User: The target is the phosphatase-like domain of a beta-lactamase hydrolase-like protein from Sphingomonadales, and the binder is a 67-residue minibinder.

Target sequence: MAADPEDIVNWQRLDPQTTTSGLLRASDVPLLSAIGVCHVINLAPDDNPLALPDEAGLLAQAGMNYTYIPVPFDAPTEDHYAAFVQALDQADGPVHVHCIANWRVSAFFYRYHRDVLGMADDDARALLERQWTPETSDNPSAPQWARFIASPED

Starting binder: MTDEEAIELLKKIIEIAEEILEDKKKGKTHSENPKYNELSKNLTEEDLKKLRDLGALPALDYYASSR

The predicted pose of the binder on its target:
């Protein structure tokens, strides 16, 4: 069994079927295939200067499906979240989800772990906080993310 | 990569981001920008990790999204 490609920026394994990271490079694509990834979900708009050109094509050549859900970093929405949940539910095997820095992705997974999988909040929070803490980050968009992940019951 | 080299890389990335935003106004894609294509060809995971260590990856997200 191939080892996880932990050199991919901000790599994280969430469970046996789910991995996450920041940006991918072309040389990362065969590494994802080698660990059995069959589906890649990208949450970062691809009009940024660091985007991997023709990511869908590179992934298809390696036998991986691709879902693109562009989430503006200053404006995550409930529609973005619903699309993310649907893509995860439809994946037929190991899935890798990435954005630029694993900040969008880790926040989306915090909600998913808590609200869909029923994971204890402390455990879901620990996974998120390996990447960042929206509530204390000095990033100008962090307040939008703190609101996006807030529990409705709080 | 040295901190000086990483700062120069960051300056280049910002310049390309501004050109891409201008190209978008003209209906062009960023794949038509030669500087973007050259950066994409040469950029490695090591480079991304250095940008991350400088705090640049999340900052570029904000810059690109809010411009």
């Amino acid at each position: 069994m191939a080892a996880d490609p932990e050199d991919i920026v901000n790599w994280q394994r969430l469970d046996p079927q789910t991995t996450t990271s920041g940006l991918l490079r072309a040389s990362d694509v065969p590494l994802l295939s080698a660990i059995g990834v069959c589906h890649v979900i990208n949450l970062a708009p691809d009009d940024n200067p660091l985007a991997l050109p023709d990511e869908a094509g590179l992934l298809a050549q390696a036998g991986m499906n691709y879902t693109y859900i562009p989430v503006p970093f200053d404006a995550p929405t409930e529609d973005h979240y619903a699309a993310f949940v649907q893509a995860l539910d439809q994946a037929d095997g190991p899935v890798h989800v990435h954005c630029i820095a694993n900040w969008r992705v880790s926040a989306f997974f915090y909600r998913y772990h808590r609200d869909v999988l029923g994971m204890a909040d402390d455990d879901a929070r620990a996974l998120l906080e390996r990447q960042w803490t929206p509530e204390t980050s000095d990033n100008p968009s962090a307040p939008q993310w703190a609101r996006f992940i807030a529990s409705p019951e709080d | 990569m040295t901190d000086e080299e990483a700062i120069e890389l960051l300056k280049k990335i910002i310049e390309i981001a501004e050109e891409i935003l201008e190209d978008k106004k003209k209906g062009k894609t960023h794949s038509e920008n030669p500087k973007y294509n050259e950066l994409s060809k040469n950029l490695t995971e090591e480079d991304l990790k250095k940008l991350r260590d400088l705090g640049a990856l999340p900052a570029l997200d904000y810059y690109a999204s809010s411009r």

What is the site like?

Advisor: It is mostly loops. The target's Asp46 to Pro53 stretch offers nonpolar Pro49 and Leu50 beside acidic side chains. Other patches lie around its Asp7 and Val9, its Phe73, and its helical Trp103 and Arg104. All structures and changes in binding here are predictions, not measurements.

User: What does I13M do to the starting design?

Advisor: Binder Ile13, in helix 1, rests against target Pro49 and Leu50. Methionine is expected to reduce affinity, so the start remains the working design. No reliable bound arrangement emerges, though a branched side chain may fit here better than a flexible one.

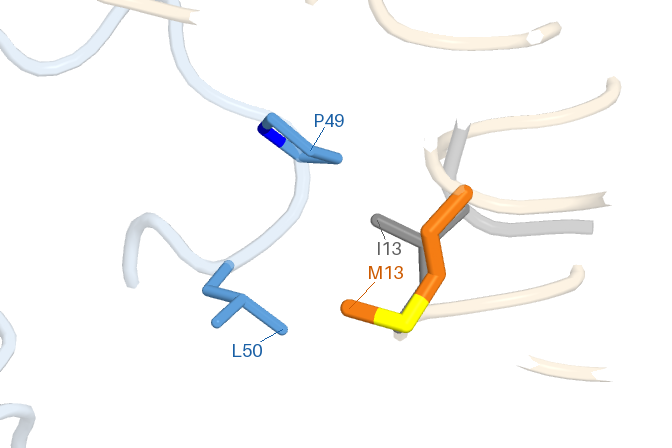
I13M beside target Pro49 and Leu50, with the old side chain gray, the new one orange and target residues blue. Each close-up shows one of several predicted models, with close polar atoms joined by dashes; the text follows the consensus of the predictions, so the two can differ.

User: And E45R?

Advisor: Binder Glu45, in helix 3, touches target Ile8, Arg25 and Asp28 and hydrogen-bonds to the Val9 backbone. Computed binding goes up, and this candidate becomes the working design. The arginine forms a salt bridge with target Asp7. The benefit may come from removing a negative charge that sits close to Asp28.

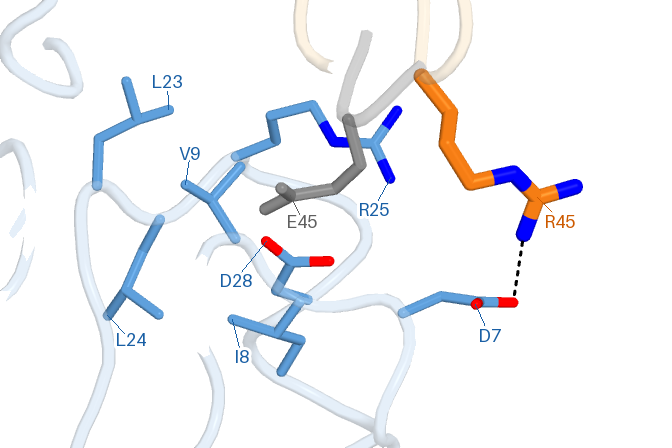
E45R among target Asp7, Val9, Arg25 and Asp28.

User: What about L39K+R45K?

Advisor: Binder Leu39, in helix 2, only grazes target Pro49 and Leu50, while Arg45 pairs with target Asp7. This candidate is expected to be a far weaker binder and is dropped. Its placement is uncertain. A charge at position 39 could disturb the binder's own packing, but neither replacement is tested alone.

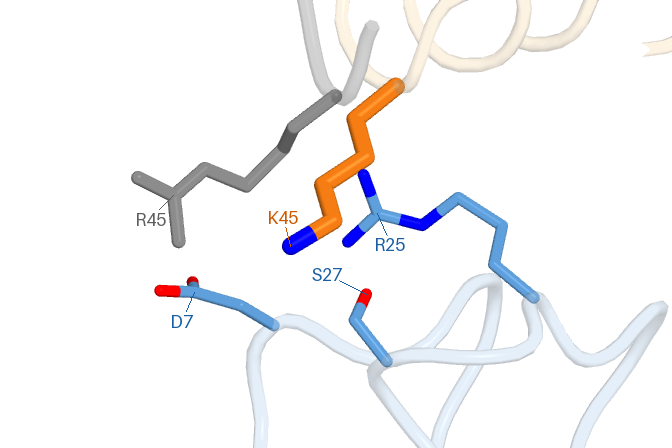
R45K overlaid on the earlier pose, near target Asp7, Arg25 and Ser27.

User: How does Y36M+R45K fare?

Advisor: Binder Tyr36, in helix 2, lies against target Pro49 and Pro53 and hydrogen-bonds to the Ala51 backbone; Arg45 pairs with target Asp7. The candidate comes out far ahead in the prediction, and both replacements are kept. Met36 touches target Ala51, Lys45 preserves the salt bridge, and binder Ile20 and Lys24 pick up target Asp47. Losing the bulky ring may let the helices settle differently, though this pair alone cannot assign the credit.

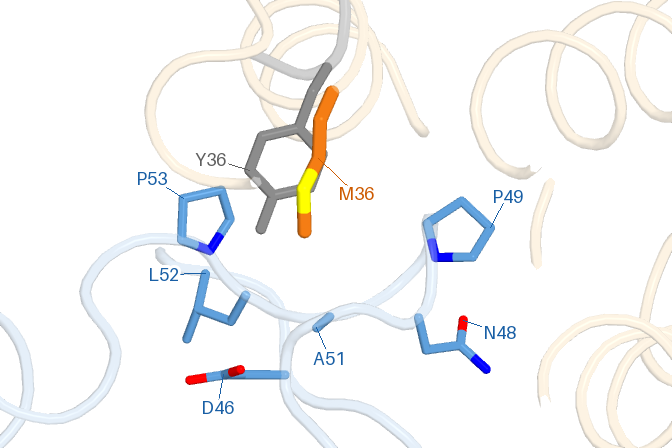
Y36M beside target Pro49, Ala51 and Pro53.

User: What happens with A17S?

Advisor: Binder Ala17, in helix 1, sits against target Pro49. Serine is predicted to be very harmful and is not kept. It still touches the proline, but helix 4 loses hydrogen bonds to target Asn48, Asn139 and the Asp74 backbone. A hydroxyl probably suits this close, nonpolar contact poorly and may shift the whole binder.

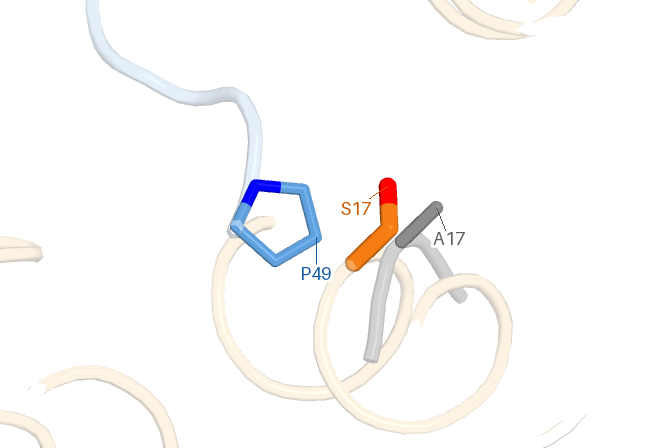
A17S next to target Pro49.

User: And L39V+L57Y?

Advisor: Both binder leucines make only glancing contact: Leu39 with target Pro49 and Leu50, and Leu57, in helix 4, with a patch including target Leu23 and Ile100. Computed binding goes down sharply, so both stay. There is no dependable model of the complex. The tyrosine might crowd the interface, or the valine might loosen the binder's core.

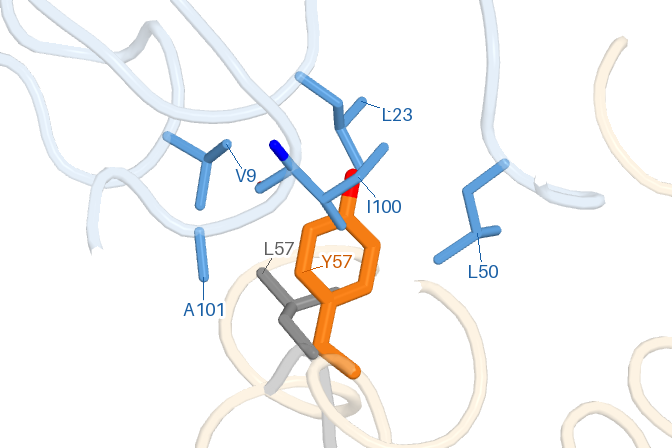
L57Y overlaid on the earlier pose, among target Val9, Leu23, Leu50, Ile100 and Ala101.

User: What does E32D+P58F do?

Advisor: Binder Glu32, in a loop, has no lasting contact with the target. Pro58, in helix 4, meets target Trp103 and makes a backbone hydrogen bond to Asn139. The pair is expected to reduce affinity greatly and is set aside. Its bound position is unresolved. The proline's location makes its loss the likelier cause, but that is an inference.

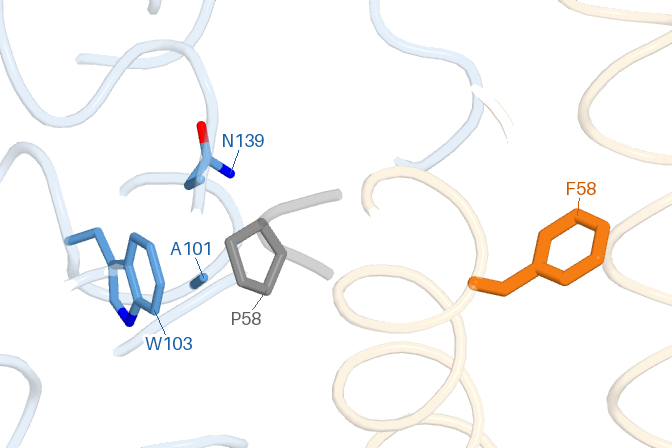
P58F overlaid on the earlier pose, near target Ala101, Trp103 and Asn139.

User: How about S65E?

Advisor: Binder Ser65, in helix 4, hydrogen-bonds to the backbone of target Phe73 and Asp74 and to the Asp74 side chain. Glutamate comes out far behind in the prediction, so serine stays. The candidate cannot be placed reliably, but a longer, negative side chain would plausibly break those bonds and repel the aspartate.

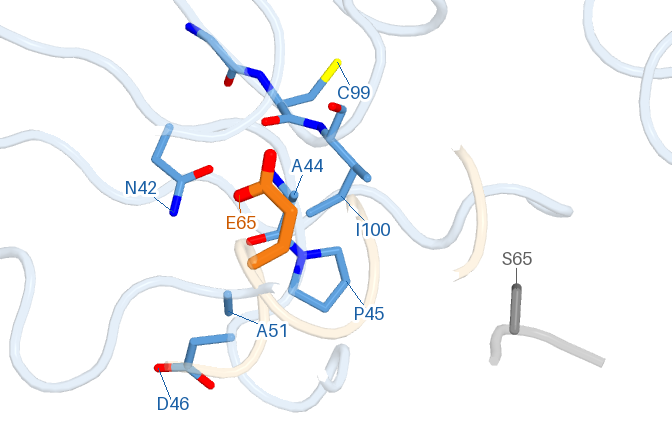
S65E overlaid on the earlier pose, with target residues including Asp46, His98 and Ile100.

User: And K45G?

Advisor: Binder Lys45 makes the salt bridge to target Asp7. Glycine is predicted to be harmless but no improvement, so the working design keeps lysine. Gly45 only brushes target Arg25, while binder Met36 and Leu39 gain contact with target Pro49. The bridge seems dispensable, which suggests that E45R helps mainly by removing glutamate.

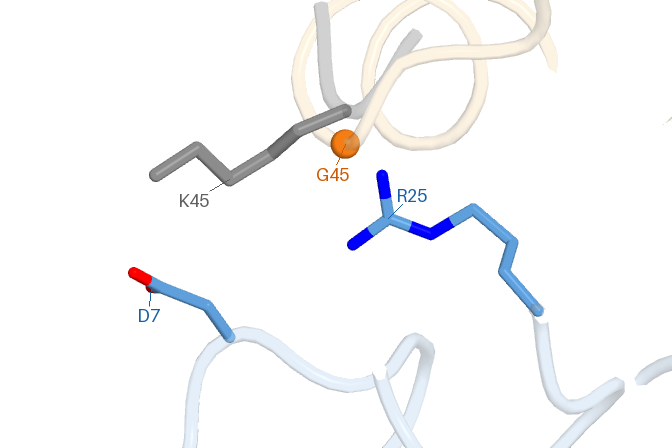
K45G near target Asp7 and Arg25.

User: What about I20W+S40M?

Advisor: Binder Ile20, in helix 1, touches target Asp47 and Pro49, and Ser40, in helix 2, touches target Pro53. This candidate is expected to be a much weaker binder and is not carried forward. No trustworthy arrangement is found. Both replacements add bulk against the same target loop, so either could crowd it.

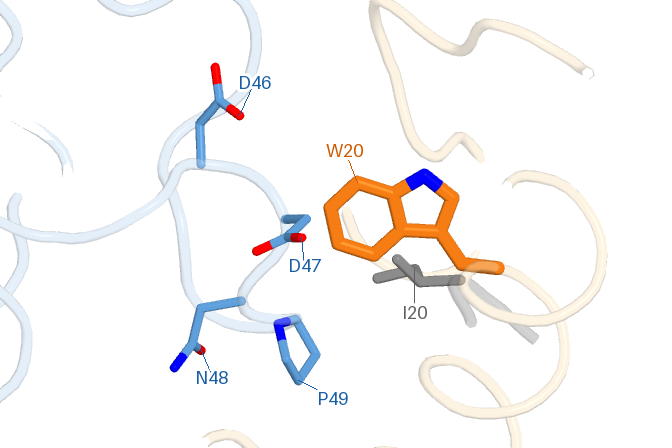
I20W overlaid on the earlier pose, beside target Asp46 to Pro49.

User: What if M36Y puts the tyrosine back?

Advisor: Binder Met36 rests on target Ala51. Computed binding goes down steeply, so methionine stays, and this single reversal supports its role in the earlier gain. Tyrosine again reaches target Pro49, Pro53 and the Ala51 backbone, yet binder His30 and Ser65 lose some hydrogen bonding. The ring may buy local contact at the expense of the wider fit.

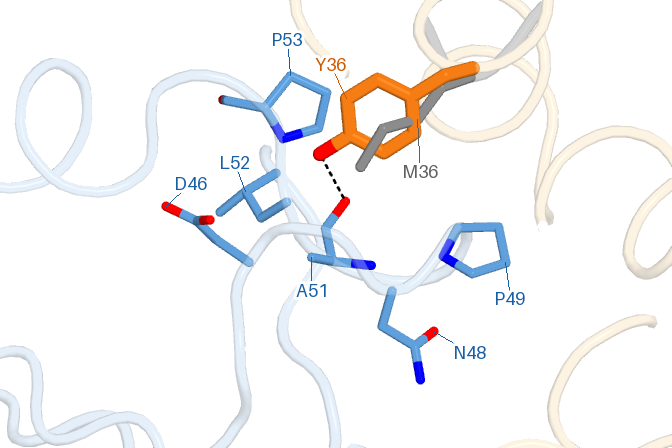
M36Y beside target Pro49, Ala51 and Pro53.

User: How does H30P fare?

Advisor: Binder His30, in the loop after helix 1, hydrogen-bonds to target Asp46 and also touches Asp47. Proline is expected to enhance affinity and joins the working design. It lies against both aspartates without those hydrogen bonds, and binder Ser31 and Met36 gain contact with target Pro53. Because proline restricts the backbone, it may hold the loop in a suitable shape.

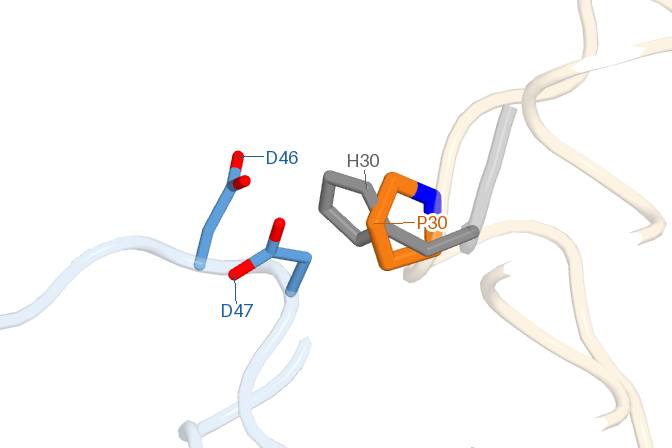
H30P next to target Asp46 and Asp47.

User: And S65N?

Advisor: Binder Ser65 touches target Phe73 and hydrogen-bonds to Asp74. Asparagine is predicted to be very harmful and is rejected. It contacts target Pro72 and Phe73 but loses the hydrogen bonds. Since it is neutral, this result and S65E together suggest that size matters here, beyond any effect of charge.

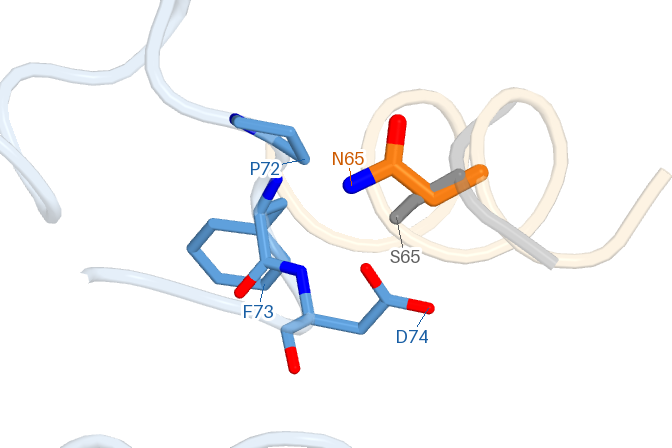
S65N beside target Pro72, Phe73 and Asp74.

User: What does K24E+N37V do?

Advisor: Binder Lys24, in helix 1, forms a salt bridge with target Asp47, and Asn37, in helix 2, leans on target Pro53. The pair comes out well behind in the prediction, and neither is kept. The bound geometry is uncertain. Glutamate facing aspartate would turn attraction into repulsion, although the valine may also contribute.

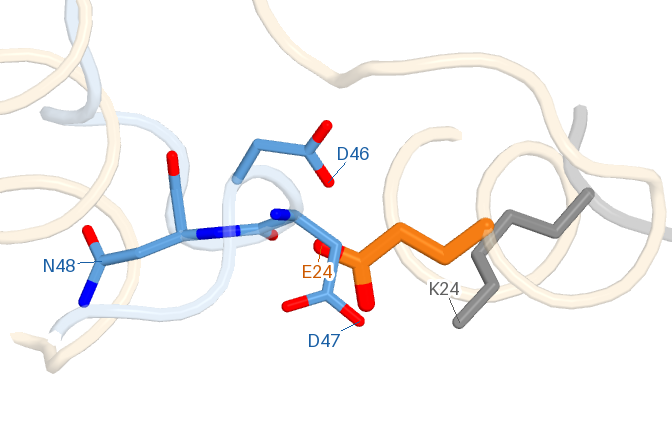
K24E overlaid on the earlier pose, near target Asp46, Asp47 and Asn48.

User: How about R52N+L60I?

Advisor: Binder Arg52, in helix 3, hydrogen-bonds to target Asn10, and Leu60, in helix 4, touches target Leu50. This candidate is expected to be a stronger binder and becomes the working design. Asn52 keeps the hydrogen bond and adds contact with target Val9, while Ile60 reaches target Pro49 as well as Leu50. A shorter polar side chain or fuller nonpolar packing could explain it; the effects are not separated.

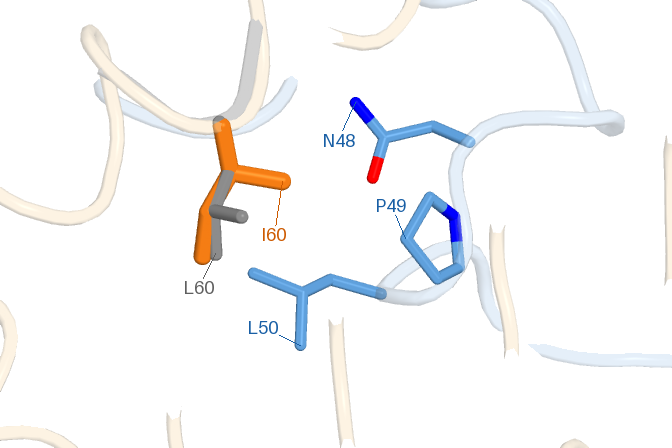
L60I beside target Asn48, Pro49 and Leu50.

User: And N52R+P58A?

Advisor: Binder Asn52 engages target Val9 and Asn10, while Pro58 meets target Ala101, Trp103 and Asn139. Together the replacements are expected to reduce affinity substantially, and both are discarded. No convincing complex is modelled. Alanine lacks proline's ring and rigidity, which may matter, but the returning arginine could share the blame.

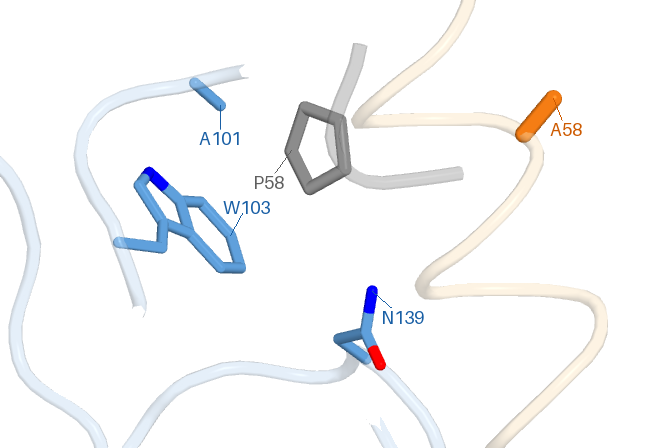
P58A overlaid on the earlier pose, near target Ala101, Trp103 and Asn139.

User: What happens with K24M+P30T?

Advisor: Binder Lys24 pairs with target Asp47, and Pro30 lies against target Asp46 and Asp47. Computed binding goes down by a wide margin, leaving the working design unchanged. Met24 touches target Asp47 without a salt bridge, and Thr30 hydrogen-bonds to the target's Asp46 backbone. Lost charge pairing, a looser loop or both may outweigh that new bond.

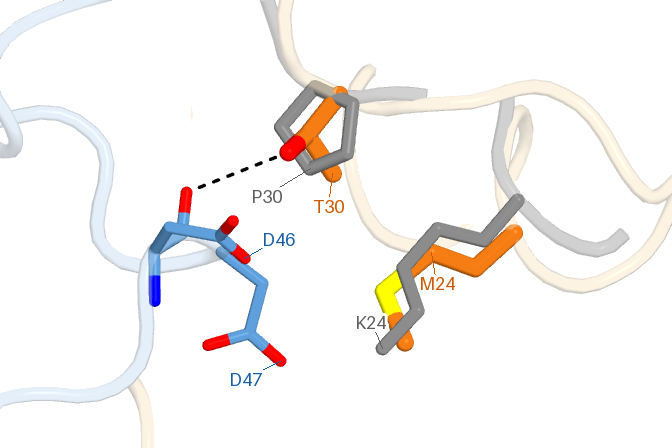
K24M+P30T next to target Asp46 and Asp47.

User: What about P58F by itself?

Advisor: Binder Pro58 sits on target Ala101 and Trp103, with its backbone bonded to Asn139. Phenylalanine is predicted to be strongly harmful, so proline stays. The new ring touches the same nonpolar pair, but the hydrogen bond disappears and binder Ser65 loses packing against target Asp74. Its bulk may displace helix 4.

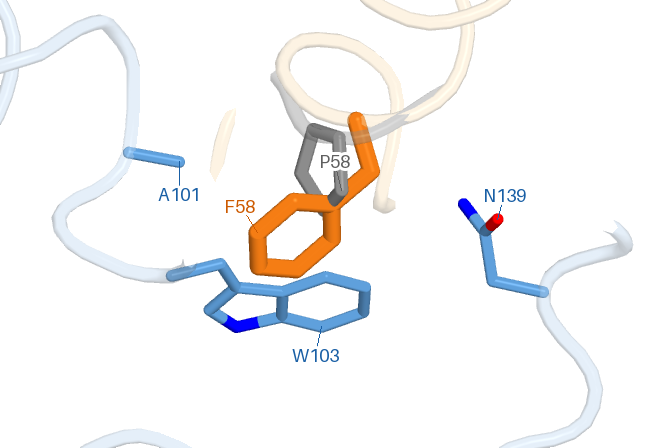
P58F among target Ala101, Trp103 and Asn139.

User: And N37S+I60M?

Advisor: Binder Asn37 touches target Pro53, and Ile60 covers target Pro49 and Leu50. The candidate comes out far behind in the prediction and is not adopted. Ser37 scarcely reaches target Pro53, while Met60 keeps both partners. These modest contact changes do not explain so large a drop.

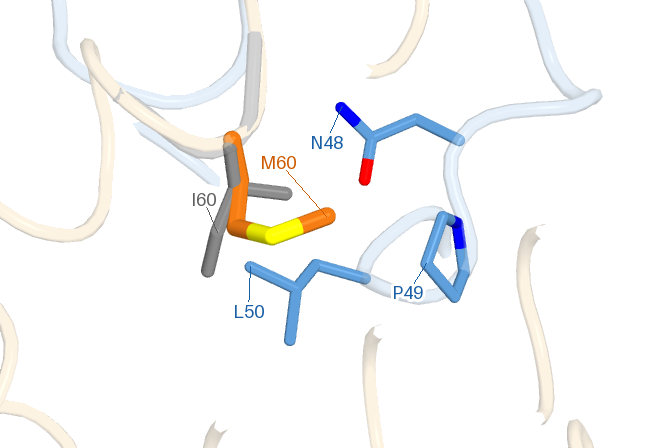
I60M beside target Asn48, Pro49 and Leu50.

User: Which candidate is best overall?

Advisor: It is the one carrying H30P+Y36M+E45K+R52N+L60I, which is expected to be a far stronger binder than the start and has a confidently modelled interface.

Final binder: MTDEEAIELLKKIIEIAEEILEDKKKGKTPSENPKMNELSKNLTKEDLKKLNDLGALPAIDYYASSR

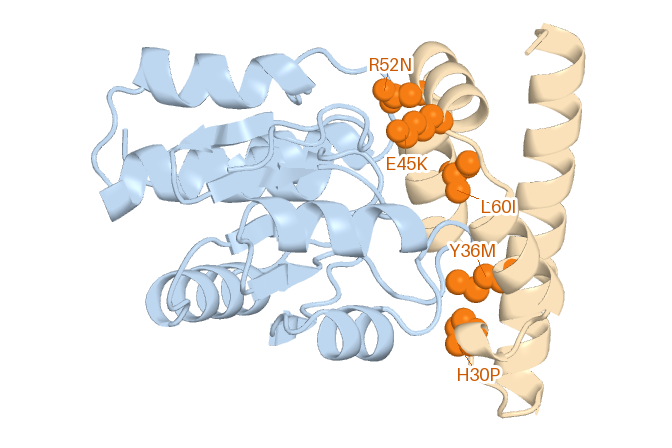
The whole final complex, with the target pale blue, the binder pale orange and side chains that differ from the start as orange spheres.

User: What does this target want from a binder?

Advisor: The predictions favor a close nonpolar fit around target Pro49 and Leu50, supplied by binder Ile13, Ile16, Ala17, Ile20 and Ile60. Along the same target loop, they favor methionine over tyrosine at binder position 36, proline at 30, and positive Lys24 facing target Asp47.

On binder helix 4, they favor compact Pro58 against target Trp103 and small, hydrogen-bonding Ser65 at target Phe73 and Asp74. Binder Asp61 pairs with target Arg104, though it is never varied. On helix 3, Asn52 bonds to target Asn10, while position 45 seems to need no salt bridge. The evidence for positions 20, 24, 52 and 60 comes only from paired replacements, so it is less certain.

The predictions disfavor a hydroxyl at binder position 17, larger side chains at 58 and 65, and acidic residues near the target's aspartates. They appear to reward side chains that preserve the fit of the whole interface over those that only add local contacts.